Side-chain swaps in a minibinder against a bacterial transcriptional activator domain-containing protein

The target was a bacterial transcriptional activator domain-containing protein from Actinomycetes.

Target sequence: MTIELTLLTSVSHRGKEITAPRLRALLALLAGEPRAGCGTGRLVAGLWPDEQPENPTKALQILVSRARSLLGGEVIASTPIGYRIALREDEVDAWAVQLHAAAATEKARAGDHHGAVAETEEGLALWDGAPAEGGLLDDPWRRCASNSPPRTGF

Starting binder sequence: NAILNFYNFLKNMKEAKKKLKKLLKVLRKKLAGGEDPEVEEMIEILIYLIDVLLLMMVIYIMMAAMEEEEEEEEEEEEEEEEEEEEEE

Folding the sequences together gives this model.
């Protein structure tokens, strides 16, 4: 398992920084709705909160086309209501942190306090490890994730 | 006063992250000592703070995008002009 998209330290995909501000905002909005994705109306309102383009739906389509060109066609999927990020929860750093937080909650409820703290430590490492010292590759939780079965307990 | 709010938000986010790391260190020490009742409550606080940091990061990305809007608008206007020429 490898983080494909980062949002917490820098906005990047497969190590390539994403510099266009609207594209970064698109990814942040989509990442906030991991499963359902984000509807066209919410995306337009979030991307152009003050002065909208003359044709906002067309402007959004162009932005998504740019995103797909930069990230690969499979990263942003169409949905009946708009768009979503079609990556696994362990491939987006913000989502991986949420997975660790959920696991910490479950372990705490089971009385596994050491396990709960370890999960929060692994989640926080995603925030600090990648930009400061190249630590994303040094994180031991990464090996566990790559050896784990697919998430089937949704 | 958007610029001042953005700077204050960024500063608060950095301080929240520092406080979270300090809480984690205290929690690891308490676990080594075997204390249970305070540990469970502290773990709940730790998890809550992580959720707050995730929200703050999303807001930071959105605020940063809004500050760079003028450059992006020029780029988008050029793309729209190209599409109009293609339609002609």
């Amino acid at each position: 398992m490898t983080i494909e998209l980062t949002l917490l330290t820098s906005v990047s995909h497969r190590g390539k920084e994403i510099t266009a501000p609207r594209l970064r905002a698109l990814l942040a909005l989509l990442a906030g709705e991991p499963r359902a994705g984000c509807g066209t109306g919410r995306l337009v309102a979030g991307l152009w909160p003050d002065e909208q383009p003359e044709n906002p739906t067309k402007a959004l389509q162009i932005l998504v086309s740019r995103a797909r060109s930069l990230l690969g066609g499979e990263v942003i999927a169409s949905t009946p209501i708009g768009y979503r990020i079609a990556l696994r929860e362990d491939e987006v750093d913000a989502w991986a942190v949420q997975l660790h937080a959920a696991a910490a909650t479950e372990k705490a409820r089971a009385g596994d306090h050491h396990g709960a703290v370890a999960e929060t430590e692994e989640g926080l490492a995603l925030w600090d490890g990648a930009p400061a010292e190249g630590g994303l590759l040094d994180d031991p939780w990464r090996r566990c994730a790559s050896n784990s079965p697919p998430r089937t307990g949704f | 006063n958007a610029i001042l709010n953005f700077y204050n938000f960024l500063k608060n986010m950095k301080e929240a992250k520092k406080k979270l790391k300090k809480l984690l260190k205290v929690l690891r020490k308490k676990l080594a000592g075997g204390e249970d009742p305070e540990v469970e409550e502290m773990i709940e606080i730790l998890i809550y703070l992580i959720d707050v940091l995730l929200l703050m990061m999303v807001i930071y990305i959105m605020m940063a995008a809004m500050e760079e809007e003028e450059e992006e608008e020029e780029e988008e206007e050029e793309e729209e002009e190209e599409e109009e020429e293609e339609e002609e």

All structures and binding outcomes described here were computed, and none was measured.

(1) The first variant changed binder Leu24 to Phe and Leu53 to Thr. Leu24, in helix 1, had rested against target Glu121, and Leu53, in helix 2, against target Trp127. Taken together, the swaps appeared to disfavor predicted binding strongly, and the starting design remained the current lead. No reliable bound pose emerged. Phenylalanine may have been too bulky, or the small, polar threonine may have covered the tryptophan ring poorly, but the two effects could not be separated.

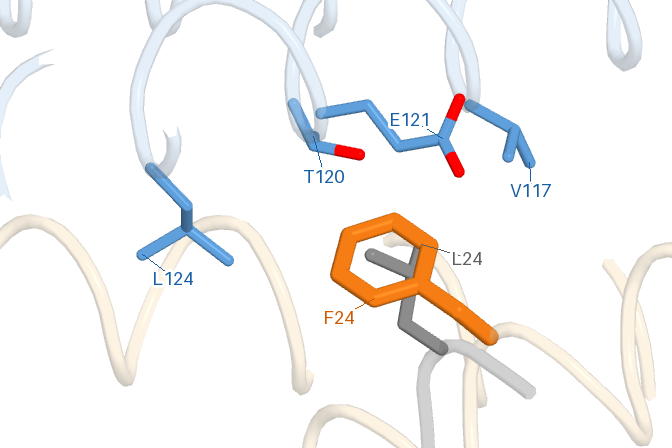
Binder Leu24 to Phe near target Val117, Thr120, Glu121 and Leu124, with the old side chain in gray, the new one in orange and target residues in blue. The close-ups each come from a single predicted structure, whose polar contacts are dashed; some don't hold up in repeat predictions, and the text doesn't count them.

(2) Met57 to Lys altered a helix 2 residue that had touched target Leu8 and Trp127. With this swap, the modelled hold of the binder on the target tightened, and the variant became the current lead. In a shifted pose, Lys57 kept both contacts and added a hydrogen bond to the backbone of Leu8, which lies in a target loop. Lysine probably suited the site because its hydrocarbon stem could pack much as methionine had, while its amino group could donate a hydrogen bond.

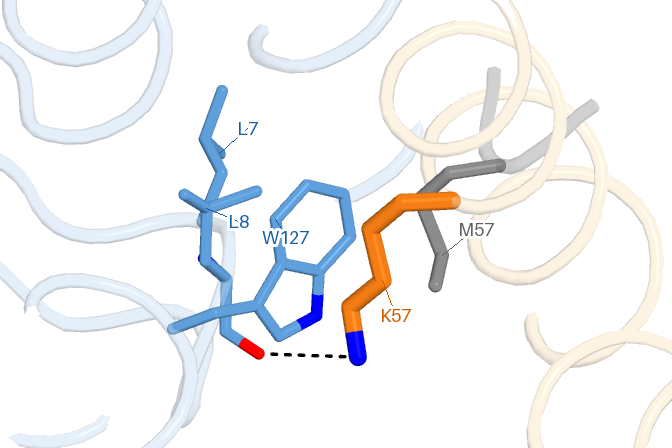
Binder Met57 to Lys, shown with target Leu7, Leu8 and Trp127.

(3) Tyr7 to Glu was combined with Ile43 to Leu. Binder Tyr7, in helix 1, had made no lasting contact with the target, whereas Ile43, in helix 2, had sat against target His113, Ala116 and Val117. Predicted affinity held at about the same level, and neither swap was carried forward. Glu7 was likewise out of contact, and Leu43 kept the same partners, as might be expected of an equally large hydrophobic residue. As the pose moved, binder Leu24 reached target Leu124 and Lys57 lost its packing against Trp127.

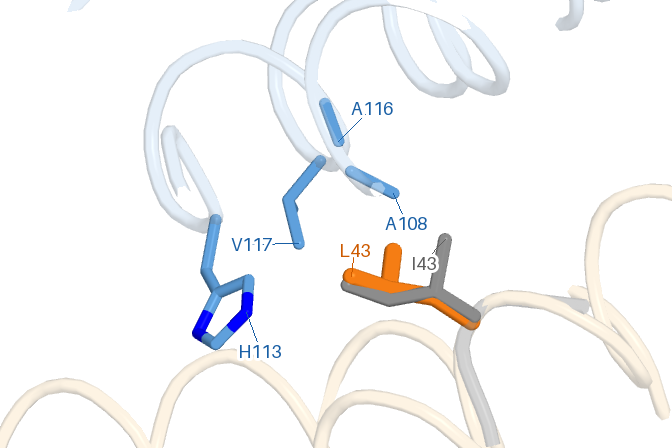
Binder Ile43 to Leu, shown with target Ala108, His113, Ala116 and Val117.

(4) Leu54 to Glu replaced a helix 2 side chain that had nestled among target Leu8, Ala94, Val97, Gln98 and Trp127. The swap was expected to weaken binding severely and was discarded. The prediction gave no dependable complex. The likely cause was the cost of stripping water from a carboxylate and burying it in a largely nonpolar patch, where none of these neighbors offered a positive charge.

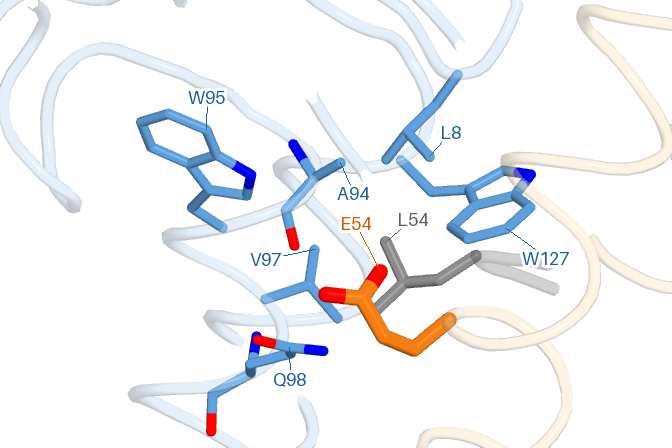
Binder Leu54 to Glu, shown with target Leu8, Ala94, Trp95, Val97, Gln98 and Trp127.

(5) This variant paired Leu27 to Glu with Glu74 to Thr. Leu27, in helix 1, had contacted target Val117, while Glu74, in the acidic helix 3, had only grazed target Pro21 and Arg22. The pair appeared to be highly unfavorable for predicted binding, and the current lead was retained. The binder could not be placed with confidence. A charge set against the nonpolar Val117 seemed a likelier cause than the loss of a marginal contact, although neither swap was tested alone.

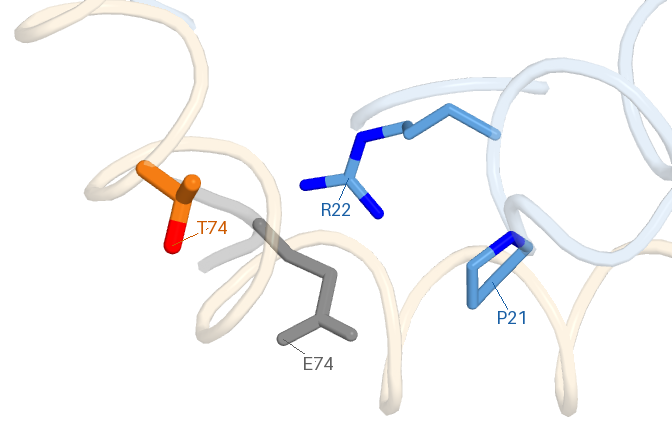
Binder Glu74 to Thr near target Pro21 and Arg22, with the variant superimposed on the earlier design's pose.

(6) Leu27 to Lys was tried alongside Glu67 to Tyr. Binder Leu27 had again been the partner of target Val117, and Glu67, at the end of helix 2, had had no consistent partner on the target. With these swaps, the binder's computed grip loosened greatly, and both were dropped. No well-defined pose was obtained. Read with variant 5, the result suggested that a charge of either sign was a poor substitute for leucine at position 27, though Tyr67 may have contributed.

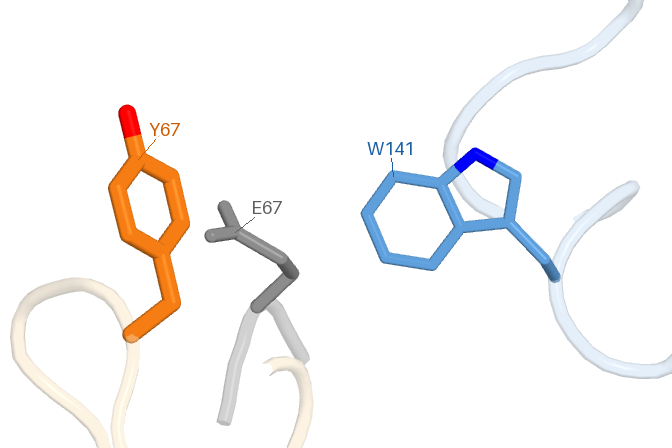
Binder Glu67 to Tyr near target Trp141, with the variant superimposed on the earlier design's pose.

(7) Ile47 to Asp changed a helix 2 residue that had lain against target Ala104 and Thr105. As a result, predicted affinity fell steeply, and the current lead stood. The bound arrangement became uncertain. Aspartate probably removed hydrophobic cover from these small target side chains and left a charge poorly solvated between helices. Its low helix propensity may have added to the penalty.

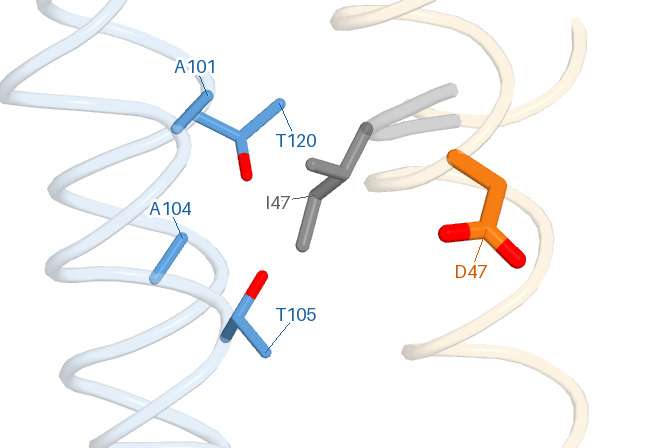
Binder Ile47 to Asp, shown with target Ala101, Ala104, Thr105 and Thr120.

(8) Lys17 to Ser and Lys21 to Asn were made together in helix 1. Both lysines had formed salt bridges with target Asp128, and Lys21 had also leaned on Leu124. The swaps were expected to leave binding roughly as it was, and they were not adopted. The pose shifted, and neither shorter residue held a stable contact with the target. The bridges therefore seemed to add little, perhaps because water competes effectively for exposed charges.

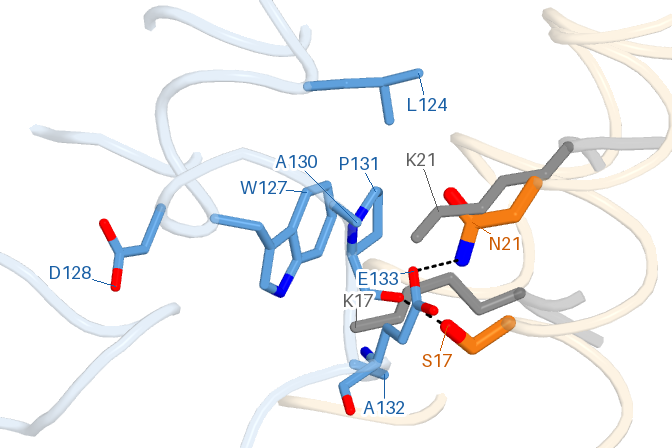
Binder Lys17 to Ser and Lys21 to Asn, shown with target Leu124, Trp127, Asp128 and Ala130 through Glu133.

(9) Leu27 to Phe was accompanied by Glu85 to Pro. Leu27 had packed against target Val117, whereas Glu85, near the end of helix 3, had not engaged the target persistently. Taken together, the swaps appeared to disfavor modelled binding heavily and were rejected. No trustworthy pose was found. Since phenylalanine is hydrophobic, the three replacements tried at position 27 pointed to a need for leucine's size and shape as well as its nonpolar character. Each had come with a second swap, however, and here proline could have disturbed the helix.

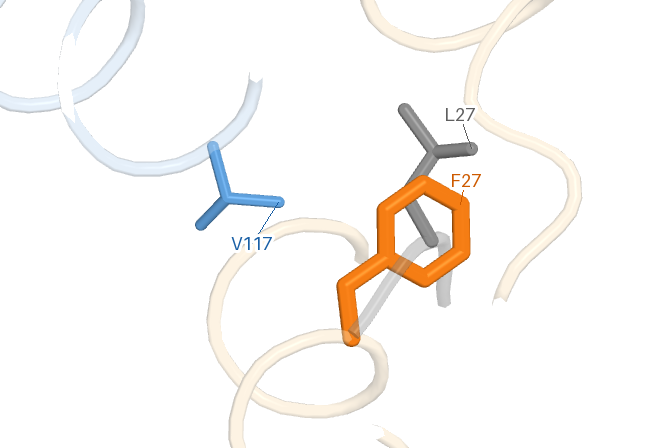
Binder Leu27 to Phe, shown with target Val117.

(10) The swaps here were Lys11 to Arg and Glu78 to Leu. Binder Lys11, in helix 1, had lacked a regular target contact, and Glu78, in helix 3, had just brushed target Ile62. The predicted hold on the target was essentially unchanged, so the current lead was kept. In the adjusted pose, Arg11 remained uninvolved and Leu78 settled against Ile62. This hydrophobic pairing was chemically reasonable but may have been too peripheral to matter.

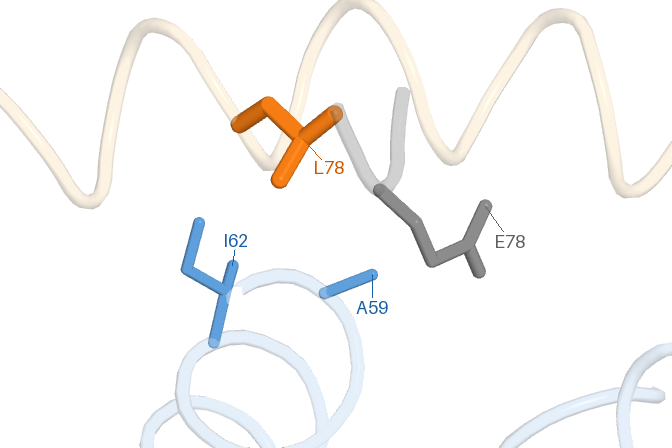
Binder Glu78 to Leu near target Ala59 and Ile62, with the old binder superimposed on the new pose.

(11) Phe6 to Leu altered a residue early in helix 1 that had made no sustained contact with the target. As a result of the swap, computed affinity increased, and the variant became the current lead, now carrying Leu6 and Lys57. The pose changed, but Leu6 did not engage the target either. The contacts did not explain the gain, which may have arisen indirectly within the binder.

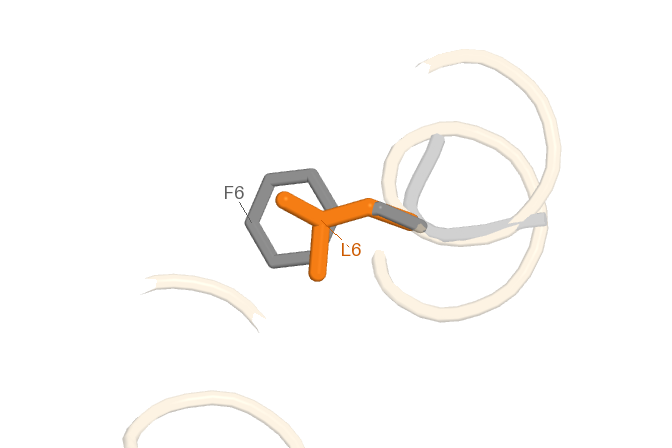
Binder Phe6 to Leu, with the old binder superimposed on the new pose and no target residue near enough to be drawn.

(12) Ile43 to Met was combined with Glu68 to Met. Ile43 had touched target His113, Ala116 and Val117. Glu68, in the loop after helix 2, had contacted target Pro21 and formed a salt bridge with Arg24. The pair was expected to weaken binding and was not retained. Met43 kept Ala116 and Val117 but lost His113, and Met68 disengaged. In the altered pose, binder Glu69 also left target Arg22, while binder Leu24 and Val58 reached target Thr120 and Ala28, respectively. Unbranched methionine may have fitted position 43 less well than isoleucine or leucine, or the lost contacts around the loop may have been responsible.

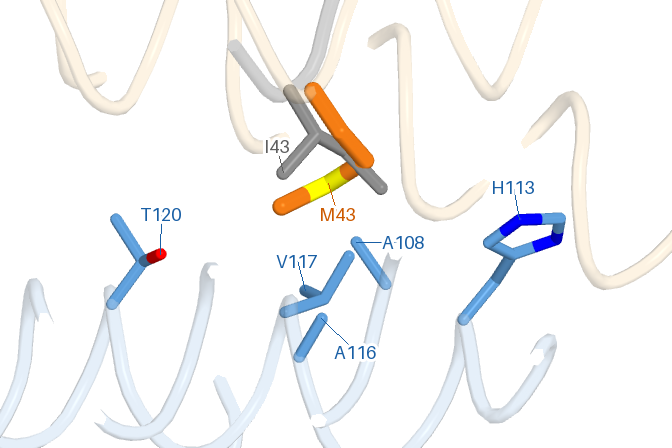
Binder Ile43 to Met, shown with target Ala108, His113, Ala116, Val117 and Thr120.

(13) This variant carried Arg28 to Lys and Leu55 to Ala. Arg28, in helix 1, had lain against target Val117 and made a salt bridge with Glu121, while Leu55, in helix 2, had had no fixed target partner. Together, the swaps appeared to be about neutral for predicted binding, and the current lead was unchanged. Lys28 gave up Val117 but packed against Glu121 and preserved the bridge, suggesting that either basic residue could serve. Ala55 stayed out of contact. The pose shifted and the bridge from binder Glu68 to target Arg24 disappeared, with no evident net cost.

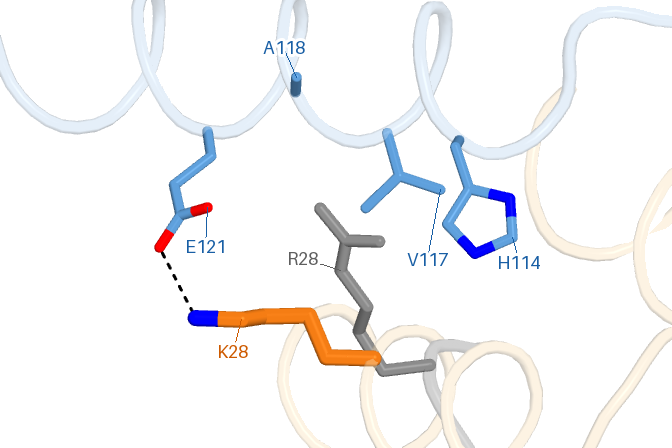
Binder Arg28 to Lys, shown with target His114, Val117, Ala118 and Glu121.

(14) Leu20 to Ala and Ile47 to Val shortened a side chain in each of the first two helices. In the current lead, Leu20 had no longer held a steady target contact, and Ile47 had rested on target Ala104 and Thr105. With these swaps, the modelled hold tightened, and both entered the new current lead. Ala20 packed against target Leu124, while Val47 only skimmed Ala101, Ala104, Thr105 and Thr120. Binder Ile43 additionally reached target Ala108 as the pose moved. Smaller residues that were still nonpolar, unlike the earlier Asp47, may have let the helices seat more closely, but neither swap could be credited individually.

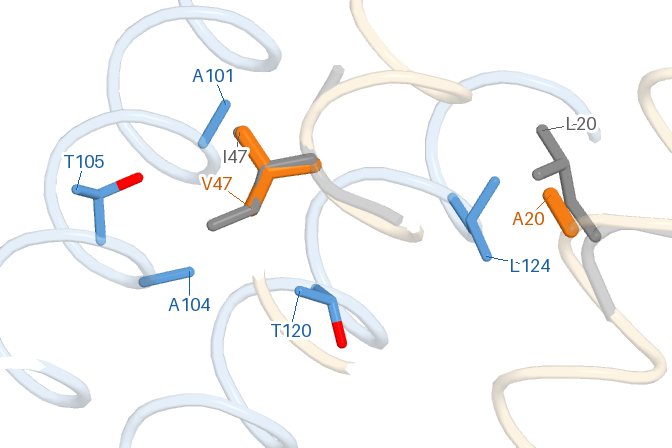
Binder Ile47 to Val and Leu20 to Ala, shown with target Ala101, Ala104, Thr105, Thr120 and Leu124.

(15) Ile50 to Met and Leu54 to Val lay one turn apart in helix 2. Ile50 had contacted target Thr120 and Leu124, and Leu54 had contacted target Leu8, Ala94, Val97, Gln98 and Trp127. Predicted affinity rose, and this variant took over as the current lead. Met50 kept its predecessor's partners and extended to Val97, His100, Ala101 and Gly123, whereas Val54 retained only Ala94 and Val97. With the change in pose, binder Lys57 and Ile61 both met target Leu7, and the bridge from binder Glu68 to target Arg24 was lost. The flexible methionine plausibly filled space between the target helices while valine made room and kept position 54 nonpolar, although the swaps were assessed only as a pair.

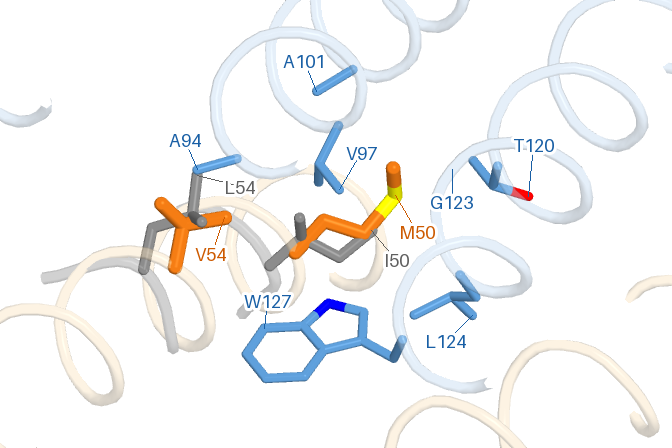
Binder Ile50 to Met and Leu54 to Val, shown with target Ala94, Val97, Ala101, Thr120, Gly123, Leu124 and Trp127.

(16) Ala20 to Ile was paired with Asp51 to Tyr. Ala20 had sat against target Leu124, and Asp51, in helix 2, had made only glancing contact with target Gln98 and Ala101. The swaps were expected to weaken binding, and neither was carried forward. Ile20 still touched Leu124, and Tyr51 packed against Gln98 and Ala101. In the shifted pose, binder Met62 gained target Ala28 and binder Glu73 formed a salt bridge with target Arg22. However, Met50 lost target His100, and Lys21 lost its bridge to target Asp128. Added bulk at either position may have eased the binder out of its close fit.

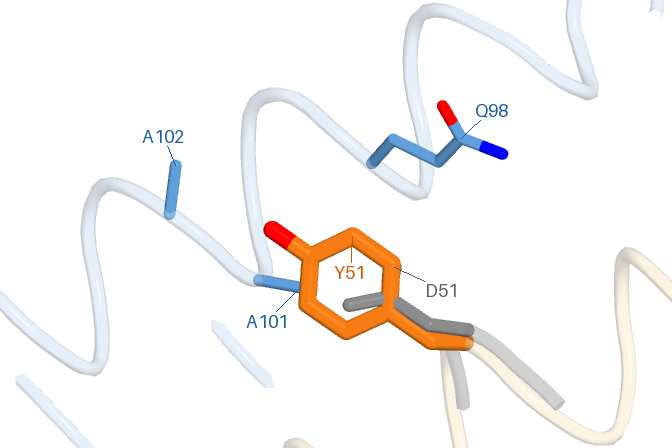
Binder Asp51 to Tyr, shown with target Gln98, Ala101 and Ala102.

The best design overall was variant 15, which carried Phe6 to Leu, Leu20 to Ala, Ile47 to Val, Ile50 to Met, Leu54 to Val and Met57 to Lys. It was predicted to bind far better than the starting design, with a confidently modelled interface.

Final binder sequence: NAILNLYNFLKNMKEAKKKAKKLLKVLRKKLAGGEDPEVEEMIEILVYLMDVLVLMKVIYIMMAAMEEEEEEEEEEEEEEEEEEEEEE

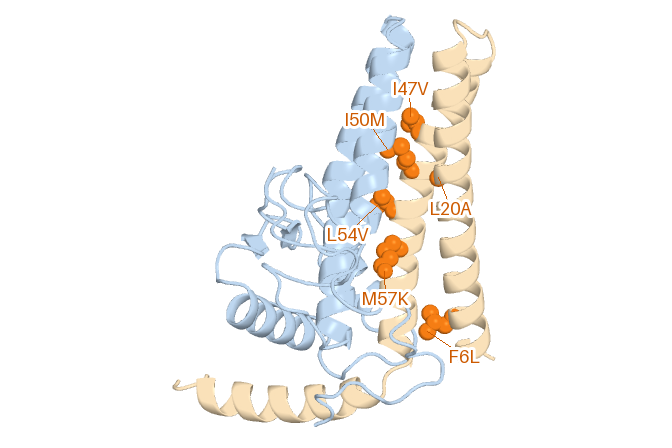
The whole final complex, with the target in pale blue, the binder in pale orange and side chains that differ from the start as orange spheres.

For this target, the predictions favored a closely fitted nonpolar face built around binder helix 2. It comprised isoleucine or leucine at position 43 against target His113, Ala116 and Val117, Val47 beside Ala101, Met50 reaching between Val97, His100, Thr120 and Leu124, and Val54 against Ala94 and Val97. Lysine was preferred to methionine at position 57, where it could both pack and hydrogen-bond to the backbone of target Leu8. Binder Leu53 covered target Trp127, and the untested Ile61 and Met62 extended the interface toward target Ala28 and Leu29.

On helix 1, the predictions favored a small residue at position 20 beside target Leu124 and leucines at positions 24 and 27, although this evidence came from paired swaps. Either arginine or lysine at position 28 could pair with target Glu121. The salt bridges to target Asp128 and Arg24 seemed dispensable, and an added hydrophobic contact from helix 3 brought no evident gain. The clearest feature to avoid was an acidic side chain at position 47 or 54. Less directly, the predictions also argued against charged or aromatic residues at position 27, and against combining larger side chains at positions 20 and 51.